Target, a DUF3256 family protein from Flavobacteriaceae: MKRKLIILLIVLSNLPSFSQTIADFFITVPDSSMMSLSKEKRKQILRYSSDNLTKKDAYKDLRDSKNLYAFDIFDKKNGYLRMIGAFEGQVQMCYWNLKNGNKLIAIYIEGCGPVCYIEQFDFYEYDGVKFNPINWKSIIPEIYNDFLGADYKKKLKTLKEQDILATLLFELPRNGKNIIGKWGNEDSQKVYRNFSIGDRMNLKWNDGSFLKGNIYWKK

Starting design, a 65-residue minibinder: MIKIVEDDGLKVITKDFKIKDGEDFVHIRISLFINPNGKAILYITITTYKDGKMTIETYEKYLEN

Co-folded model of the target and the binder:
């Protein structure tokens, strides 16, 4: 066999895998993690995707198409999407590259009513073939009480007595790698300043898990 | 299907119904939000898709113990 053919075969065997995009993962993640949408329905939703979407564009797509959902953010460059539609709430999705060469994929479903809540929070380690589920509580630390500080037991009691409901929600990274923990309600900072030391926490990426970062107030 | 989630002392029980008429549909989500002190809110979202138009209506009722 010629030396050039052997060198070509060695070079071809060492080519990196072609990267998959957020669109590929949106189609291929299990149906139960993506609003029970069939792959065909997901492909239909993808036909209306752009880096410059807004909520107005999403509602226009919902009116003009027969889709139950539409993107109000679709960011292929940064590997992030946000989907809205037939329910009060949102779906967020992103992924990270693990040092082992696999992907960590997150799908976060936030439902809303009188308050918003975590309807579903799914993680998968993807090896190029299989989506291996990971319980989000095994990789995201418990942070609710950290927002209340050292006196959290007393503050929890007071919150219950005053019928003040504060929920923990998350924002997946569109930019960077950190998840943001969000405590309380977005528009109720005045009420929460009596109880918490902040309403946001950076959860720092650590190759497949997340570490507690600083607590701060949203500007 | 009935979905139950519980985090941070909040329990949310949801059930979804979808009623189709050709390409039109009505989707009803019935939710029960139960606070840590046992107080509950019944919350109903009705999403109507008719003639290429989507509307969303919400109803809520505070339930006594």
């Amino acid at each position: 066999m010629k030396r050039k053919l052997i060198i070509l075969l060695i070079v071809l065997s060492n080519l990196p895998s072609f990267s998959q995009t957020i669109a590929d993962f949106f189609i291929t993640v299990p149906d139960s993690s993506m609003m029970s949408l069939s792959k065909e329905k997901r492909k239909q939703i993808l036909r209306y995707s752009s880096d410059n979407l807004t909520k107005k564009d999403a509602y226009k797509d919902l009116r003009d198409s027969k889709n139950l959902y539409a993107f109000d953010i679709f960011d292929k460059k940064n590997g992030y999407l946000r989907m809205i539609g037939a329910f009060e709430g949102q779906v967020q999705m992103c992924y990270w590259n693990l040092k082992n060469g696999n992907k960590l994929i997150a799908i976060y479903i936030e439902g809303c009513g009188p308050v918003c809540y975590i309807e579903q929070f799914d993680f998968y380690e993807y090896d190029g073939v299989k989506f291996n589920p990971i319980n989000w509580k095994s990789i995201i630390p418990e942070i609710y009480n950290d927002f209340l500080g050292a006196d959290y037991k007393k503050k929890l009691k007071t919150l219950k007595e005053q019928d003040i409901l504060a929920t923990l929600l998350f924002e997946l990274p569109r930019n960077g790698k950190n998840i943001i923990g969000k405590w309380g309600n977005e528009d109720s900072q005045k009420v929460y300043r009596n109880f918490s030391i902040g309403d946001r926490m950076n959860l720092k990426w650590n190759d497949g898990s997340f570490l507690k970062g600083n607590i701060y107030w949203k500007k | 299907m009935i979905k139950i989630v519980e985090d941070d002392g909040l329990k949310v029980i949801t059930k979804d119904f979808k009623i189709k008429d050709g390409e039109d549909f009505v989707h009803i989500r019935i939710s029960l939000f139960i606070n840590p002190n046992g107080k509950a809110i019944l919350y109903i979202t009705i999403t109507t898709y008719k003639d290429g138009k989507m509307t969303i209506e919400t109803y809520e009722k505070y339930l006594e113990n």

The binder laid five strands across a site centred on target residues G113, P114, V115, Y117 and E119. On one side lay a target helix and loop carrying K160, E161, D163 and L165, and on the other lay L62, K66, L68 and A86 to E88. Throughout, residues numbered 62 or higher are the target's, and lower numbers are the binder's. All structures and changes in binding were predicted, and none was measured. Each mutant was made from the working design, the best so far, and compared with it.

## Mutant 1: N35→L

The N35→L mutant was predicted to bind the target better. N35, on strand 3, had no stable target contact, whereas leucine grazed L165. Neighbouring P36 also settled against L165 as L10 lost its packing there. A nonpolar side chain probably suited this hydrophobic spot better than an amide. L35 was kept.

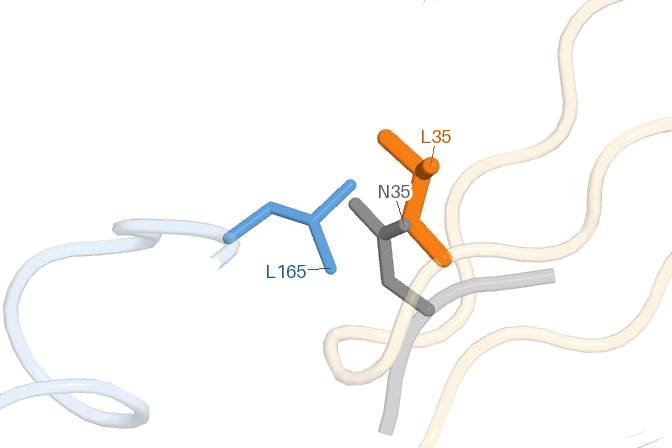
N35→L beside target L165, with the old side chain gray, the new one orange and target residues blue. Each close-up shows one of several predicted models, with close polar atoms joined by dashes; only those that persist from model to model count as bonds in the text.

## Mutant 2: V12→E and P36→Q

Predicted affinity fell sharply following V12→E and P36→Q. V12 on strand 2 had rested against Y117, and loop residue P36 against L165. The mutant could not be placed reliably on the target, so its contacts were unknown. Making both nonpolar contacts polar was a plausible cause, though the two effects could not be separated.

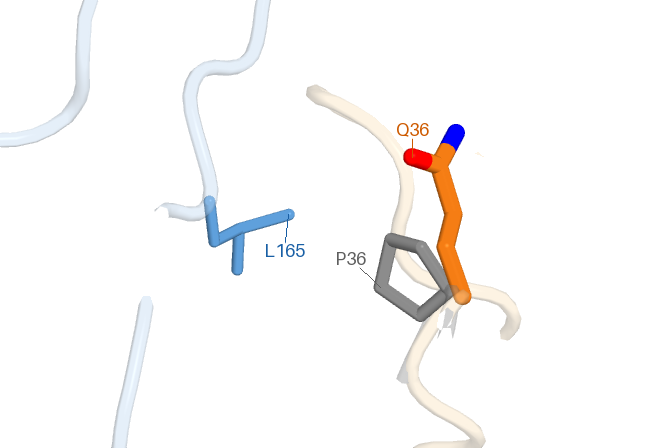
P36→Q near target L165, with the mutant laid onto the earlier design's pose.

## Mutant 3: N37→T and M54→L

The model indicated that N37→T with M54→L strengthened the interface. Loop residue N37 had packed against D163; threonine touched E161 as well and hydrogen-bonded to D163 through both side chain and backbone. On strand 5, L54 retained methionine's contact with L62 and added R63. These gains apparently outweighed the loss of the salt bridge from D7 to K137 and of some D8 contacts. Neither substitution was tested alone, and both were carried forward.

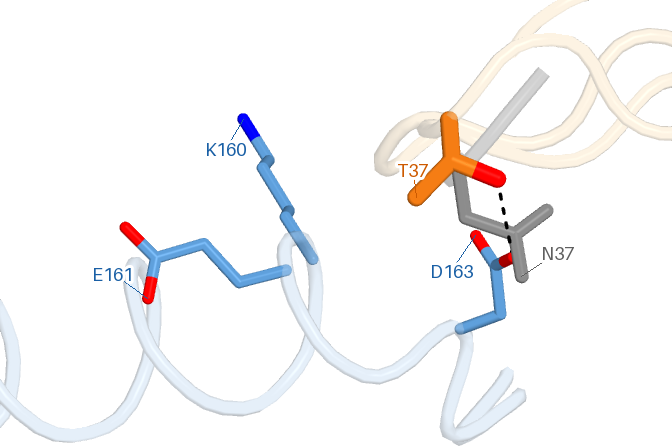
N37→T beside target K160, E161 and D163.

## Mutant 4: T37→Y

For T37→Y, computed binding deteriorated relative to the working design. Tyrosine lay against K160 and D163 but lacked threonine's hydrogen bonds and its contact with E161. L35 and P36 also lost their packing, suggesting that the large ring unsettled the whole turn. T37 stayed.

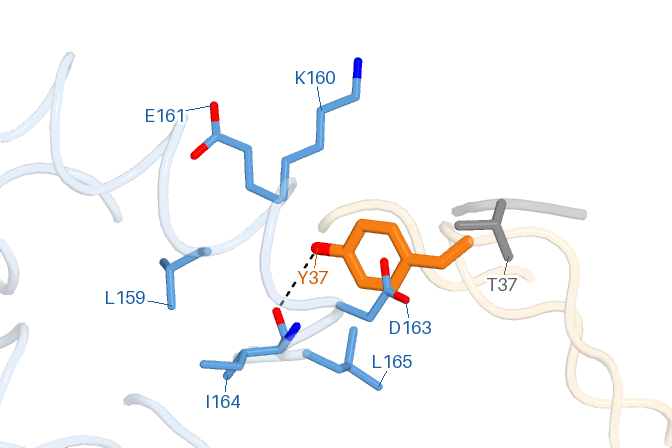
T37→Y beside the target stretch from L159 to L165.

## Mutant 5: K3→F and Y43→M

The affinity predicted for K3→F with Y43→M trailed far behind that of the working design. K3, on strand 1, had formed a salt bridge with E119 and a hydrogen bond to Q120. Y43, on strand 4, had hydrogen-bonded to E88 and covered G113 and P114. No trustworthy bound arrangement emerged for the mutant. Neither replacement offered comparable polar groups, so either or both could have been responsible.

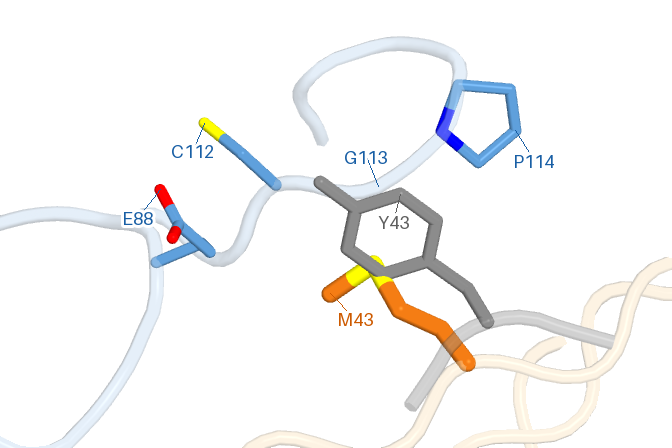
Y43→M near target E88, C112, G113 and P114.

## Mutant 6: K3→Q

The K3→Q mutant was expected to bind far less tightly than the working design. Glutamine made a hydrogen bond to the E119 backbone, replacing lysine's salt bridge, packing and bond to Q120. Farther away, Y49 let go of R63. Since glutamine is polar and fairly long, the missing positive charge was the likeliest explanation.

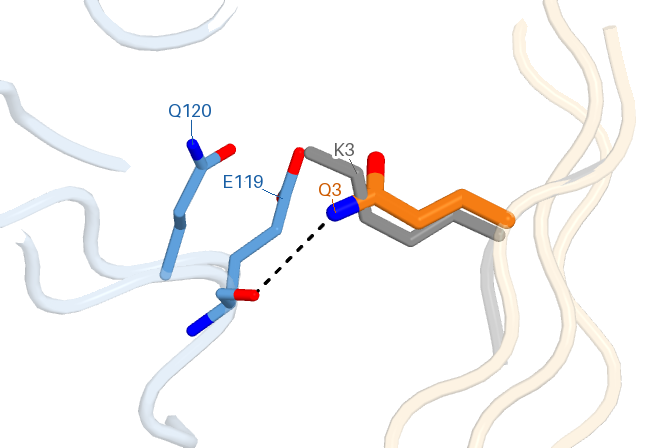
K3→Q beside target E119 and Q120.

## Mutant 7: L35→K and Y49→F

The mutant carrying L35→K and Y49→F bound worse in the model. K35 still reached L165 and formed a salt bridge with D163, but T37 lost its backbone hydrogen bond to that aspartate. On strand 4, removing the Y49 hydroxyl ended a hydrogen bond to the R63 backbone, and the ring moved to K66. The new charge pair seemingly did not cover these losses, and the cost could not be assigned to either substitution.

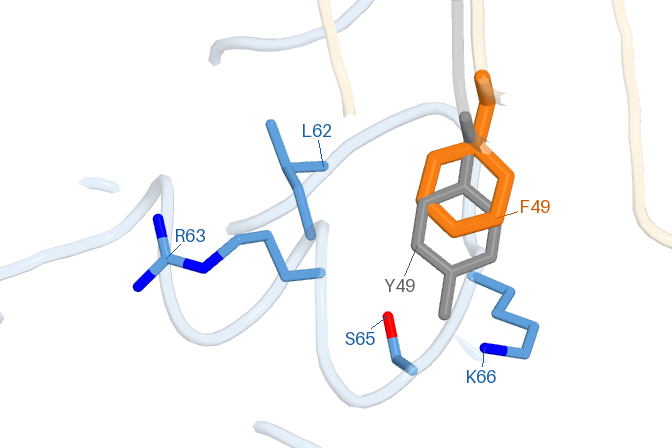
Y49→F among target L62, R63, S65 and K66.

## Mutant 8: K39→N

Following K39→N, predicted affinity decreased. K39, on strand 4, had only brushed D163, while asparagine hydrogen-bonded to it, and other contacts appeared elsewhere. The contacts therefore did not explain the decline. One possibility was that lysine's charge helped near this acidic loop even without close contact.

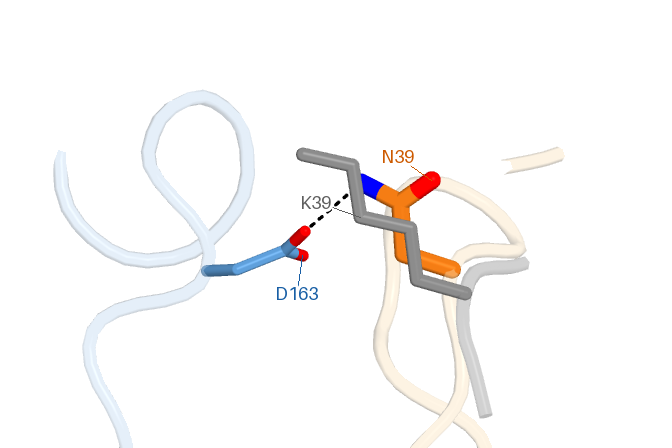
K39→N beside target D163.

## Mutant 9: T37→R

According to the model, T37→R weakened the interface. Arginine formed a salt bridge with D163 but gave up threonine's hydrogen bonds and contact with E161. As with tyrosine, L35 and P36 lost their packing. A compact fit appeared to matter more in this loop than complementary charge.

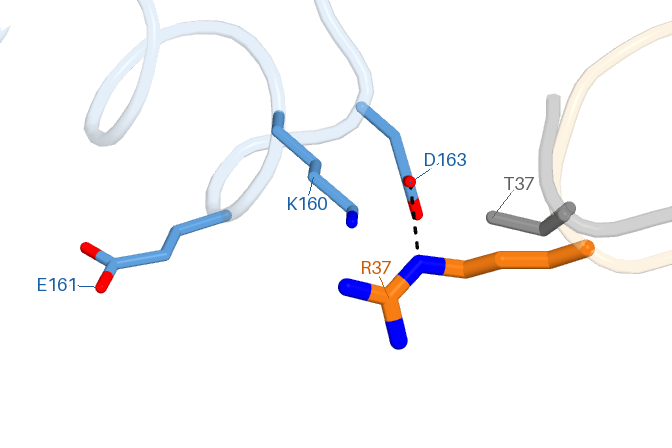
T37→R beside target K160, E161 and D163.

## Mutant 10: K3→H and L10→V

With K3→H and L10→V, modelled binding deteriorated severely. Histidine, shorter than lysine and mostly uncharged, held neither E119 nor Q120. On strand 2, L10 had lightly touched V115, L165 and T167, whereas valine skimmed only L165. The result agreed with the cost of K3→Q, although shortening L10 may have contributed.

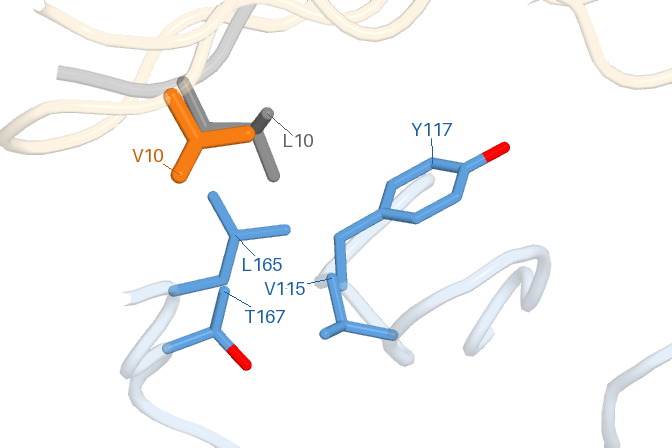
L10→V near target V115, Y117, L165 and T167.

## Mutant 11: R29→K and Y49→F

The computed affinity with R29→K and Y49→F fell short of the working design's. On strand 3, lysine preserved the salt bridge from R29 to E119 but lost its packing against F87, a ring that arginine's flat guanidinium group may suit better. F49 touched R63 and K66 without tyrosine's hydrogen bond. Both mutants containing Y49→F fared worse, but neither isolated it.

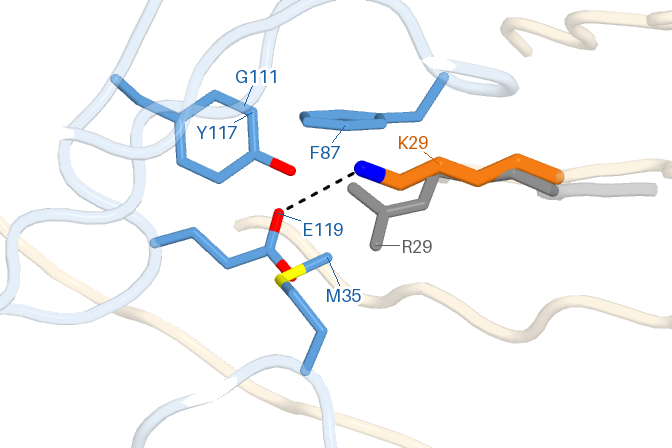
R29→K near target F87, Y117 and E119.

## Mutant 12: V5→K

The V5→K mutant was expected to bind much less tightly than the working design. V5, on strand 1, had sat against Y117 and E119, whereas lysine made only glancing contact with I118. Nearby K3 lost its packing against E119 and its hydrogen bond to Q120. Despite the adjacent glutamate, a second lysine seemed to disturb the first.

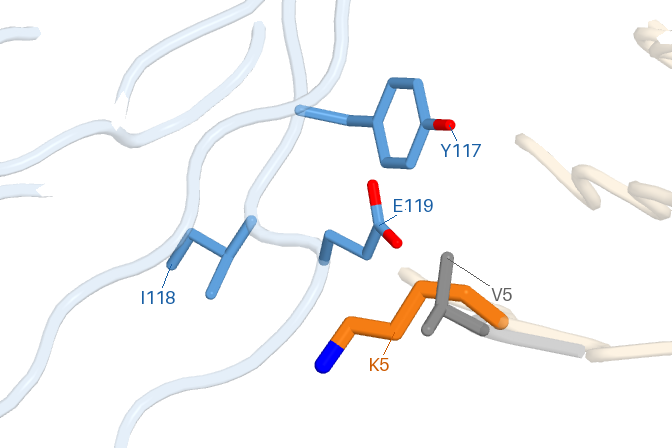
V5→K beside target Y117, I118 and E119.

## Mutant 13: T47→V

The T47→V mutant was predicted to bind better. On strand 4, threonine had touched only A86, while valine reached F87 too. H27 and T45 also closed onto F87, although K18 and E23 lost packing against L68 and K66, respectively. Exchanging a hydroxyl for a methyl group preserved the shape and probably made a better match for this nonpolar patch. V47 joined the working design.

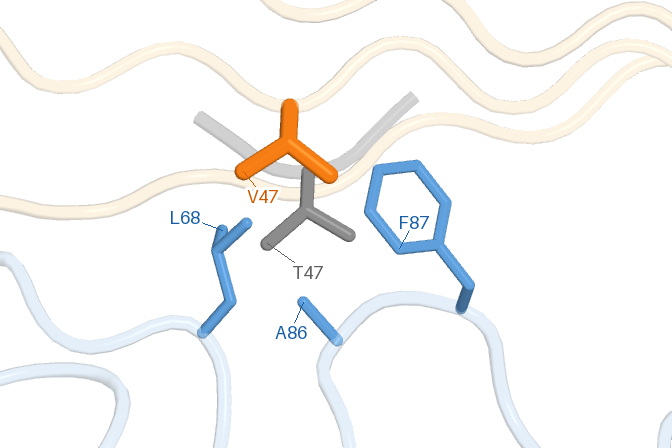
T47→V beside target L68, A86 and F87.

## Mutant 14: V12→L

Predicted affinity dropped steeply following V12→L. Both side chains lay against Y117, so the local contact gave no explanation. On the adjacent strand, however, K3 lost its hydrogen bond to Q120 and V5 its contact with E119. The larger leucine may have nudged strand 1 out of place.

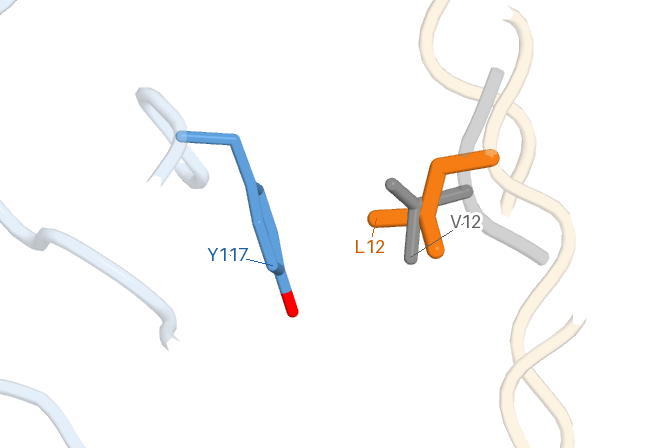
V12→L beside target Y117.

## Mutant 15: T37→K

In the model, T37→K greatly weakened the interface. Lysine still touched D163 but made neither of threonine's hydrogen bonds, and L35 and P36 again lost their packing. A new salt bridge from K39 to D163 did not compensate. Tyrosine, arginine and lysine thus shared a pattern, suggesting that this turn accommodated large side chains poorly.

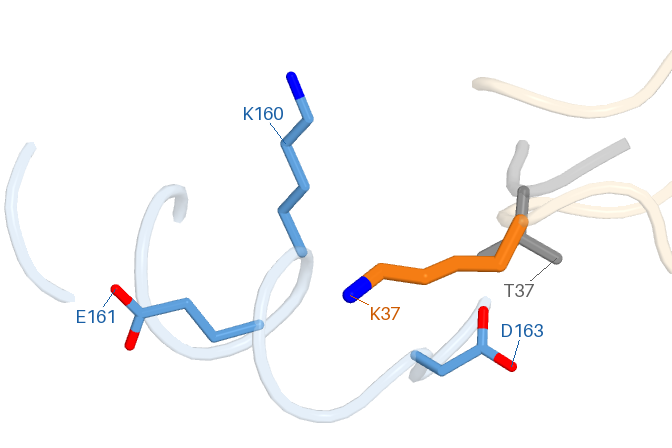
T37→K beside target K160, E161 and D163.

## Mutant 16: R29→W and L35→F

For R29→W with L35→F, computed binding deteriorated sharply. Tryptophan gave up arginine's contact with F87 and only grazed L68 and A86, while H27 also left F87. F35 kept L165 but exchanged D163 for V115, and T37 lost E161. The two rings may have disrupted both flanks of the site, but their individual costs remained unknown.

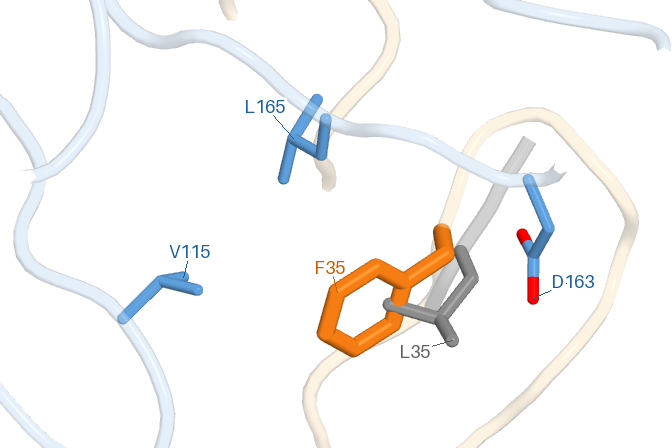
L35→F near target V115, D163 and L165.

## Mutant 17: D8→I

The predicted affinity conferred by D8→I roughly equalled that of the working design. Loop residue D8 had leaned on Y144 and hydrogen-bonded to the L168 backbone. Isoleucine retained Y144 and added packing against T167, which perhaps offset the missing bond. The substitution was not carried forward.

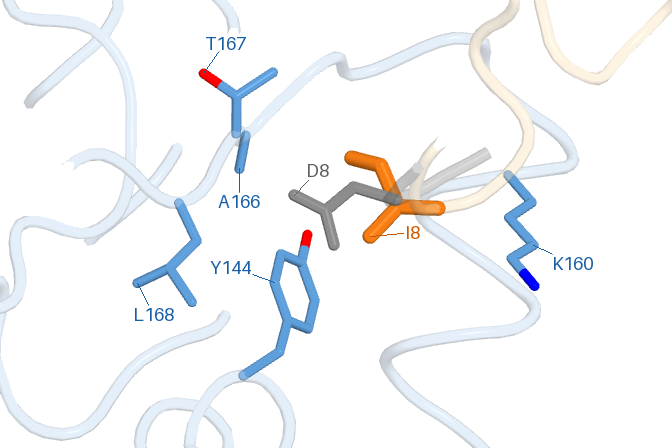
D8→I near target Y144, T167 and L168.

## Final design

The best design combined N35→L, N37→T, T47→V and M54→L. It was predicted to bind far better than the start, with a confidently modelled interface.

Final sequence: MIKIVEDDGLKVITKDFKIKDGEDFVHIRISLFILPTGKAILYITIVTYKDGKLTIETYEKYLEN

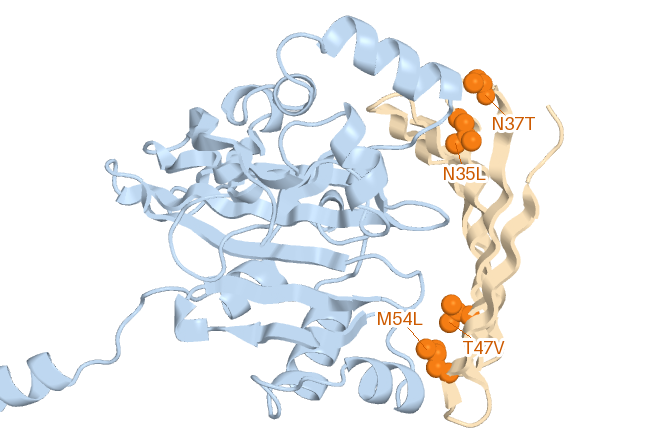
The final complex, with the target pale blue, the binder pale orange and side chains that differ from the start as orange spheres.

## What the predictions favoured

At the centre, the predictions favoured a positively charged lysine at binder position 3 for target E119 and Q120, and compact valines at 5 and 12 against E119 and Y117. Binder F33, I41 and Y43 covered the target loop around P114, though none was tested alone.

On one flank, the preference was for leucine at 35 against L165, a small hydrogen-bonding threonine at 37 against D163, and lysine over asparagine at 39. On the other, it was for nonpolar valine at 47 against A86 and F87. Support for R29, P36, Y49 and L54 came only from paired substitutions, while position 8 accepted either aspartate or isoleucine.

The changes to avoid, by these predictions, were removing the charge at 3, placing lysine at 5, and enlarging the side chain at 12 or 37, even when that offered a new salt bridge.